A phenylalanine sits in a histidine-containing loop of the target, a bacterial HD domain-containing protein, with acidic residues nearby on either side. The binder is a nanobody, numbered sequentially along its chain rather than by an antibody scheme.

Target sequence: MNTDRLLHGTFTGADEFCDELFAYLTAVGQSQYDETVTQLEHARQTAALAEADGYDQAAQVAALLHDIGHLLLDEHDAHHNFLAEDLHHEIVGARYLTRWFGPDIGTPVALHVKAKRYLVATDPAYANSLSVASTRSLRVQGGPMTGREVDAFLCLPHADLAIALRRWDDNAKRAGVAVPELDHWRPAVCRLVNEASAVV

Starting nanobody: QVQLQESGGGLVQAGGSLRLSCAASGNSVFLNKMGWYRQAPGKEREFVAGIVGSKTYYADSVKGRFTISRDNAKNTVYLQMNSLKPEDTAVYYCAAYSRAADALYWGQGTQVTVSS

Predicted structure:
Amino acid sequence: MNTDRLLHGTFTGADEFCDELFAYLTAVGQSQYDETVTQLEHARQTAALAEADGYDQAAQVAALLHDIGHLLLDEHDAHHNFLAEDLHHEIVGARYLTRWFGPDIGTPVALHVKAKRYLVATDPAYANSLSVASTRSLRVQGGPMTGREVDAFLCLPHADLAIALRRWDDNAKRAGVAVPELDHWRPAVCRLVNEASAVV
Amino acid sequence: QVQLQESGGGLVQAGGSLRLSCAASGNSVFLNKMGWYRQAPGKEREFVAGIVGSKTYYADSVKGRFTISRDNAKNTVYLQMNSLKPEDTAVYYCAAYSRAADALYWGQGTQVTVSS
């Protein structure tokens, strides 16, 4: 497993990068996300929802990789930070994604946990649809946004995509849903990493 | 709501064994990570052992002596503690993390006392 290369290494081209990234996701994504789906299935379902909603390739790749911070932390936390001092997985993932794909992909990922607080404050149907577990976790995360916080959030770059990503994330837990395999997104990953000039 | 309930603590002589259990109760939530921490009087809480899927992790001070295991059907994690030493005396806390709920849970702790 080449986690260190994914974090700190270099690549000779976009296909080599995508090969290593997808091999990593396949290797570490087999663990359960919840009682229904694996982490890889959750990632693919999130991206498929972005595609079904007509969002572009950048949004689909952000959706596919939005939880990569959890996977990266699990690999590195094994010896020092076992439990969840890394409750900011979205920041870890966003930093990684910004390095390889730029802020247009990294920023929505950084904001997608905070977008939950926005949706609960502004969308009663969303608030009523949250699972009991998600409702309880919201209180620890700071609760519904105040009006001032809503206004500030909407001024952030990519706030609209972060909101959409939050909705996809919440709905990507369906057993038996047919969604594309990782290779479906390879052209998007290769194009985006080349546009960001992150590979040689 | 999810509650973690530890059991199996107590007084034991050095060289002895104890088995701690931690069961999750309340509303069903999938727990991605479960583990054990301990806190001796006057010291900081420290990691003891953890389990994520089939992978297990141990603090250096307990490697070879302690074994963590999990029964996913019962949503229960165990800590088998062998070759106990007086320095293992602490309150042992069960902890768990749910990724889908984005929530960390702690038990109330169980006392383990190892007499010389």

All structures and binding changes here are computed, reflecting a model's assessment of each interface rather than a measurement. Each design is compared with the parent sequence, meaning the best one so far. The starting nanobody has no reliably predicted position on the target.

## Design 1: position 104

Changing L to N at position 104, in CDR3, is predicted to leave affinity about the same. A greasy side chain becomes a polar amide, but neither version docks convincingly, so there are no contacts to compare. The edit is not kept.

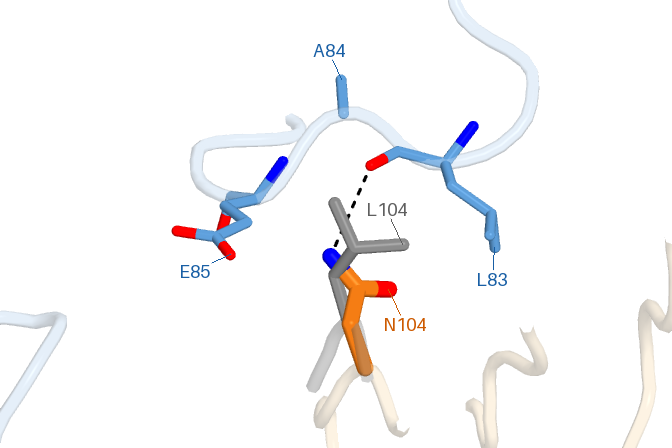
L to N at position 104 near target L83, A84 and E85, with the old side chain gray, the new one orange and target residues blue. Only one of the repeated predictions is pictured each time, with dashes for its possible hydrogen bonds; the text goes by what most predictions agree on, which may be fewer bonds.

## Design 2: position 32

The edit N to Y at position 32, in CDR1, is neutral for predicted binding. Tyrosine offers more surface for packing, yet the binder's placement stays uncertain. The parent sequence stands.

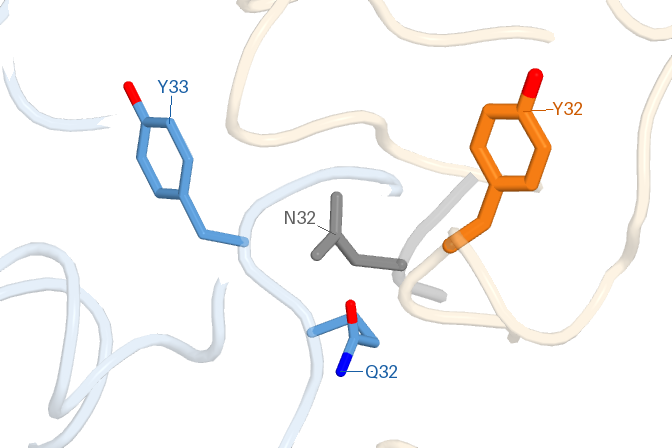
N to Y at position 32, with target Q32 and Y33.

## Design 3: positions 52, 99 and 100

V to W at position 52 in CDR2, with R to W at position 99 and A to W at position 100 in CDR3, gives a worse predicted binder. The bulky rings bring no dependable binding mode, and the loss cannot be assigned to any one of them. All are discarded.

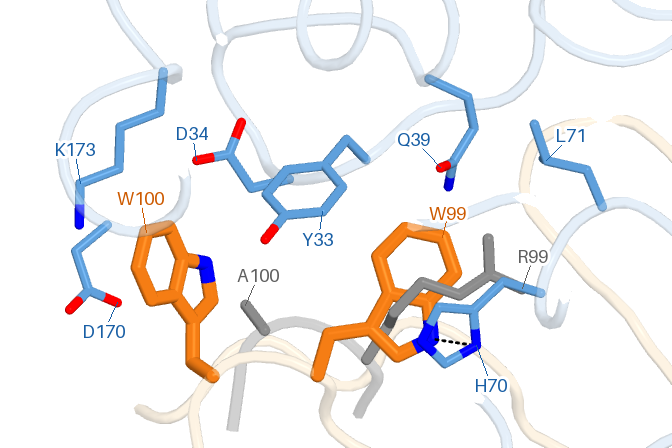
R to W at position 99 and A to W at position 100, with target residues including Y33, D34, Q39 and H70.

## Design 4: positions 32 and 102

With N to K at position 32 in CDR1 and D to Y at position 102 in CDR3, the nanobody is expected to be an inferior binder. The pair makes it more positive, but with the docking still unresolved, no contact explains the decline. Neither edit is kept.

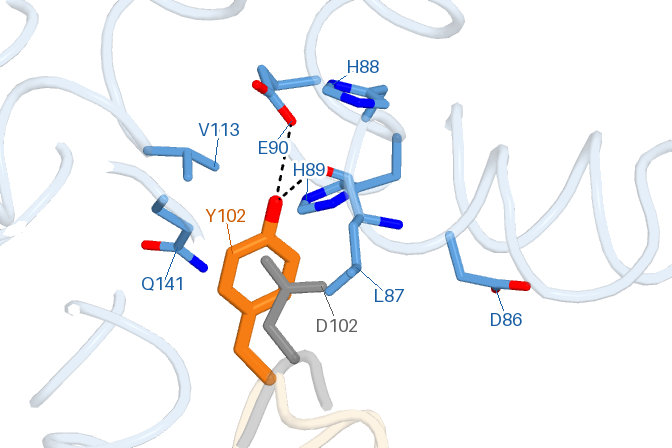
D to Y at position 102, with target residues including D86, L87, H89 and Q141.

## Design 5: position 99

The edit is R to Y at position 99, and the predicted verdict is stabilizing for binding. A defined complex now appears. Binder Y99 packs against target Y33, from a loop, and Q39, H70 and D74, from helices, and it hydrogen bonds to D74.

Tyrosine probably suits this spot because its rigid ring supplies a packing surface while its hydroxyl reaches an acid. Arginine can also pair with an acid, but it is more flexible and costlier to bury. This design becomes the parent sequence.

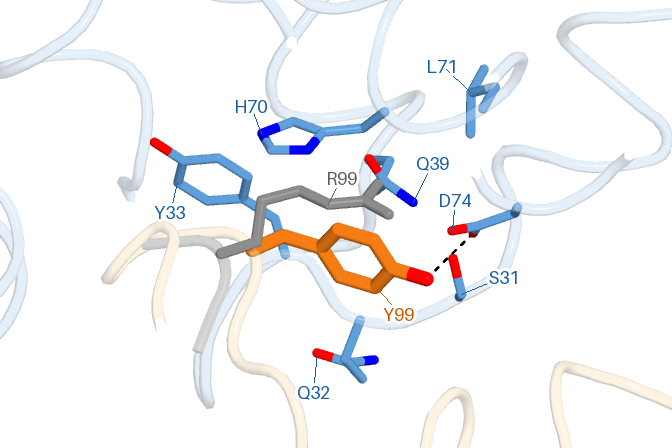
R to Y at position 99, with target residues including Y33, Q39, H70 and D74.

## Design 6: position 52

In the design with V to I at position 52, the binder's modelled hold on the target is essentially unchanged. Both branched side chains rest against target D74 and F82, the loop phenylalanine. The extra carbon finds no new partner, and V52 stays.

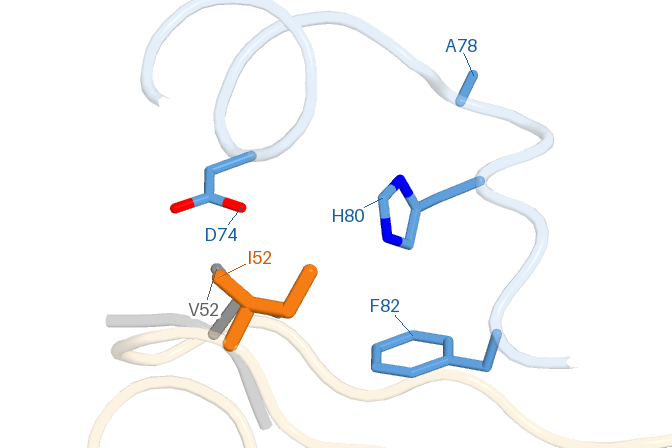
V to I at position 52, with target D74, A78, H80 and F82.

## Design 7: positions 30 and 99

Combining F to P at position 30, in CDR1, with Y to R at position 99 is predicted to reduce affinity sharply. In the parent sequence, binder F30 lies against target Q32 and D34, and Y99 fills the site beside D74. Without these rings, the model can no longer place the binder with confidence.

Undoing the previous gain could be enough to explain this, although proline may also distort CDR1. Both edits are dropped.

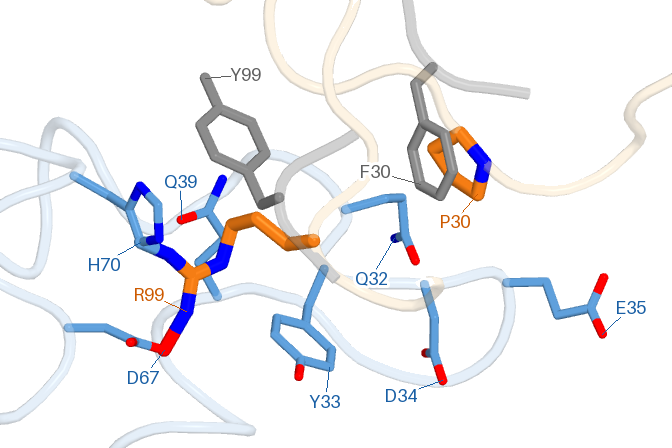
F to P at position 30 and Y to R at position 99, with target residues including Q32, Y33, D34 and H70.

## Design 8: position 103

The edit A to D at position 103, in CDR3, makes little difference to predicted binding. Alanine has no consistent contact with the target, whereas aspartate forms a salt bridge with target R136. Such a pair may repay little more than the cost of taking both charges away from water. The parent sequence keeps its alanine.

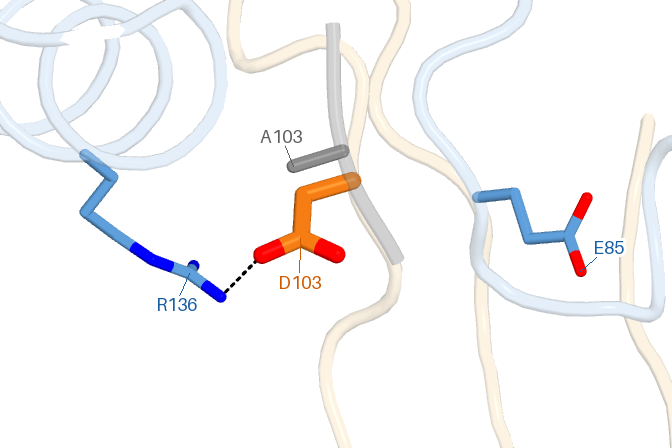
A to D at position 103, with target E85 and R136.

## Design 9: positions 103 and 104

A to D at position 103 together with L to D at position 104 yields a better predicted binder. Binder D103 again pairs with target R136 and now also touches S137. Where binder L104 only grazed target F82 and A84, D104 packs on L83 and A84 and hydrogen bonds to the backbone of A84 and E85. Elsewhere, binder K33 bonds to the backbone of target N81, binder Y37 bonds to target D86, and binder R45 forms a salt bridge with target E85.

Since D103 alone changes little, D104 appears to make the difference, though it may need its neighbour. A short carboxylate is good at accepting hydrogen bonds from backbone amides, which may outweigh repulsion from the nearby E85 side chain. Both edits are carried forward.

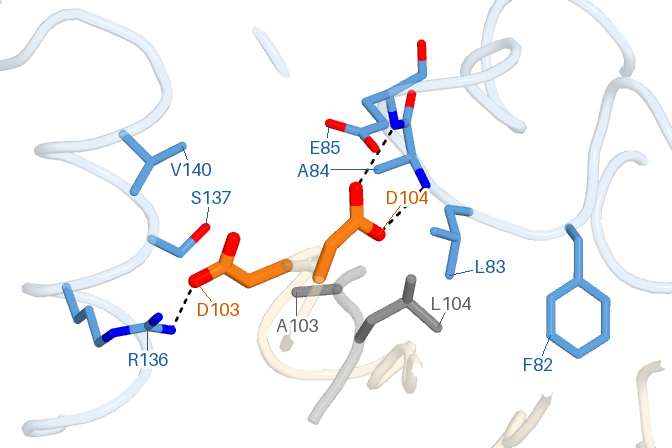
A to D at position 103 and L to D at position 104, with target residues including L83, A84, E85 and R136.

## Design 10: position 33

With K to R at position 33 installed in CDR1, the nanobody is expected to be a superior binder. The lysine packs on target F82 and bonds to the backbone of N81 and F82. Arginine keeps the F82 contacts, trades the N81 bond for one to the backbone of L73, and adds a salt bridge with D74 and packing on L87. Its broad guanidinium group can serve several partners at once, a likely reason for the gain.

The surroundings adjust too: binder K55, Y57 and Y97 pick up target E75, D77 and L83 respectively, while binder Y37 loses D86 and V52 loses F82. R33 joins the parent sequence.

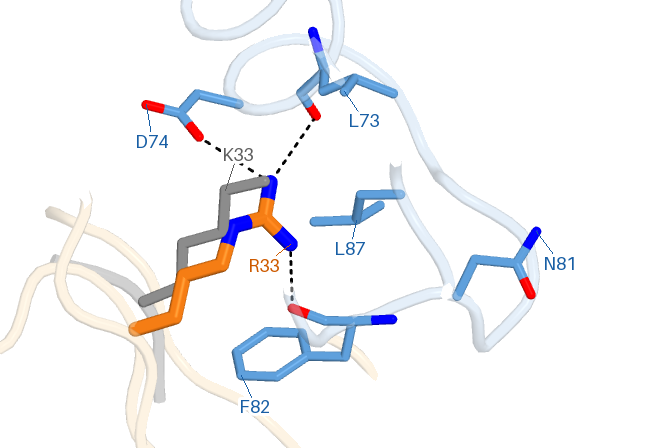
K to R at position 33, with target L73, D74, N81, F82 and L87.

## Design 11: positions 31, 50 and 59

The edits are L to F at position 31 in CDR1, and G to Y at position 50 and A to D at position 59 in CDR2; the computed verdict is stabilizing for binding. Position 31 makes no lasting contact in either form, and position 59 only brushes target H80. Binder Y50, however, packs on target F82, which glycine scarcely reached, and hydrogen bonds to the backbone of H79.

Binder Y37 and A95 also close in on F82, although R33 loses its bond to that residue's backbone and Y57 gives up contacts with target D74 and D77. Better enclosure of F82 is a plausible explanation, but Y50 is never tested alone. All three edits are carried forward.

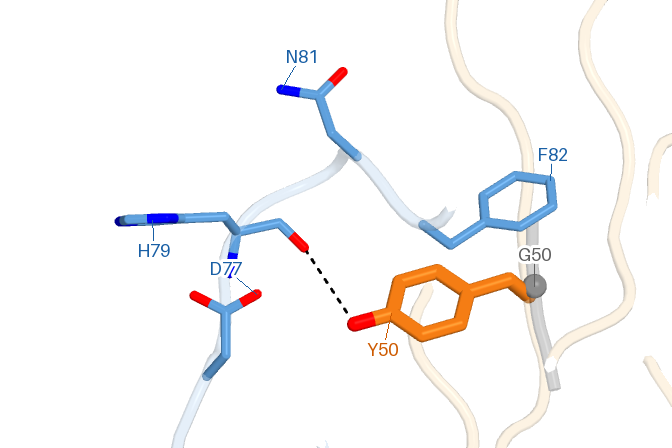
G to Y at position 50, with target D77, H79, N81 and F82.

## Design 12: position 95

In the design with A to I at position 95, at the base of CDR3, the predicted hold on the target is much weaker. Alanine packs on target F82 and L83, but isoleucine touches only F82. Binder F47 loses F82, Y97 loses L83, and Y50 loses its bond to the H79 backbone.

New hydrogen bonds to target D74, R136 and S137 do not compensate. The larger side chain probably crowds the space this target loop occupies, so A95 stays.

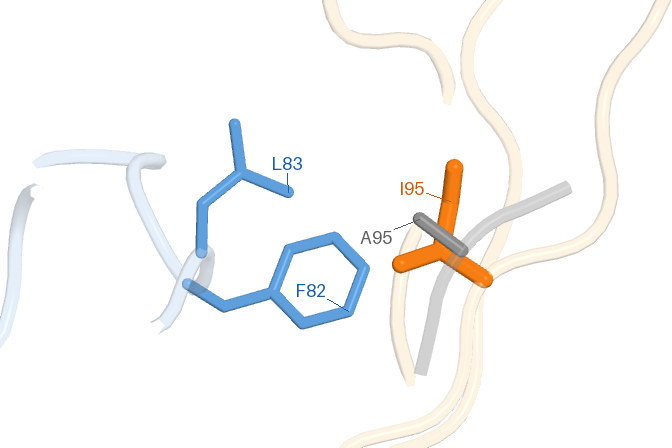
A to I at position 95, with target F82 and L83.

## Design 13: positions 33, 99 and 104

Making R to K at position 33, Y to R at position 99 and D to A at position 104 is predicted to reduce affinity greatly. Binder K33 forms salt bridges with target D74 and D86 but lacks arginine's contacts with L73 and L87. Binder R99 occupies much the same site as tyrosine, bonding to Q39 and pairing with D74. Binder A104 cannot make aspartate's side-chain bonds to the backbone of target A84 and E85, and the Y50 bond to target H79 also disappears.

Each edit removes a residue from an earlier gain, so the blame cannot be divided, but extra salt bridges do not rescue the design. The parent sequence stands.

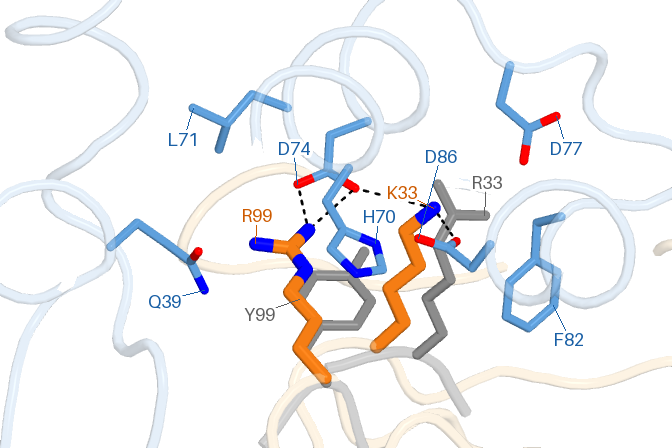
R to K at position 33 and Y to R at position 99, with target residues including Q39, H70, D74, F82 and D86.

## Design 14: position 30

The edit F to L at position 30 is a large loss for predicted binding. Leucine still packs on target Q32 and D34, and even adds packing and a backbone hydrogen bond with E35. Elsewhere, binder Y50 loses its bond to target H79.

These contacts do not readily explain so large a drop. The flat ring may help seat the binder in a way leucine cannot, and F30 is retained.

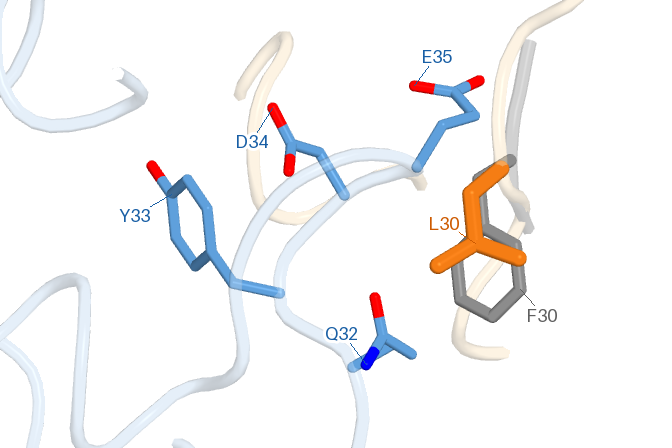
F to L at position 30, with target Q32, Y33, D34 and E35.

## Design 15: positions 100 and 104

A to R at position 100 with D to E at position 104 produces a far worse predicted binder. Binder A100 simply rests on target Y33. Arginine adds a salt bridge with target D34 but also presses against the positive K173.

Binder E104 stays near the negative target E85 while losing the bonds to the A84 and E85 backbone, perhaps because it is too long. Its own backbone bonds to target R136 instead. Either edit could be responsible, and neither is kept.

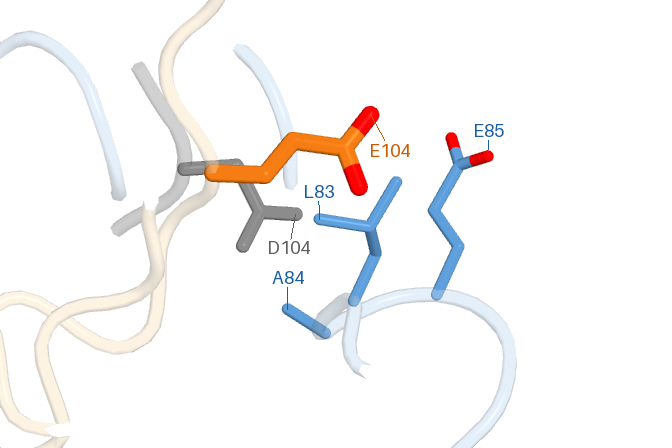
D to E at position 104, with target L83, A84 and E85.

## Design 16: position 58

With Y to F at position 58, in CDR2, the nanobody is expected to be a roughly equivalent binder. Tyrosine only skims target H80, and phenylalanine has no regular contact, so the hydroxyl seems to matter little. Y58 stays.

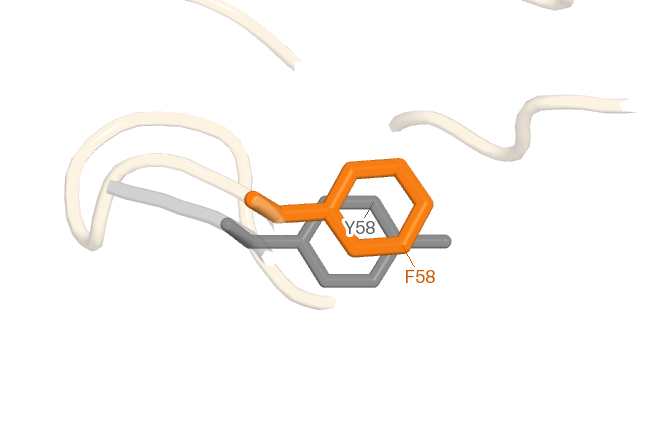
Y to F at position 58, with no target residue close enough to be drawn.

## What the target wants

The overall best is design 11, which carries F31, R33, Y50, D59, Y99, D103 and D104. It is predicted to bind far better than the starting nanobody, with moderate confidence in the modelled interface.

Final nanobody: QVQLQESGGGLVQAGGSLRLSCAASGNSVFFNRMGWYRQAPGKEREFVAYIVGSKTYYDDSVKGRFTISRDNAKNTVYLQMNSLKPEDTAVYYCAAYSYAADDDYWGQGTQVTVSS

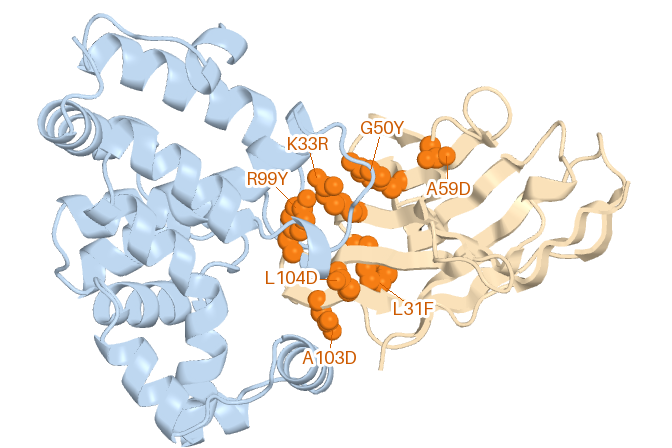
The whole final complex, with the target pale blue, the binder pale orange and side chains that differ from the start as orange spheres.

The predictions favor an aromatic cradle for target F82 and L83, built from binder Y37, F47, Y50 and Y97 around a small alanine at position 95. Beside target D74, they favor tyrosine at binder position 99 for packing and hydrogen bonding, and arginine at position 33 to bridge the acid and the F82 loop. They also favor phenylalanine at binder position 30, against target Q32 and D34, and a short aspartate at position 104, against the backbone of target A84 and E85.

Conservative edits at binder positions 52 and 58 make little predicted difference. The predictions argue against bulk at position 95 and leucine at position 30 and, less directly, against arginine at position 99 or replacing D104. They also warn against choosing an edit only for a new salt bridge, since designs that gain one can come out level or much worse.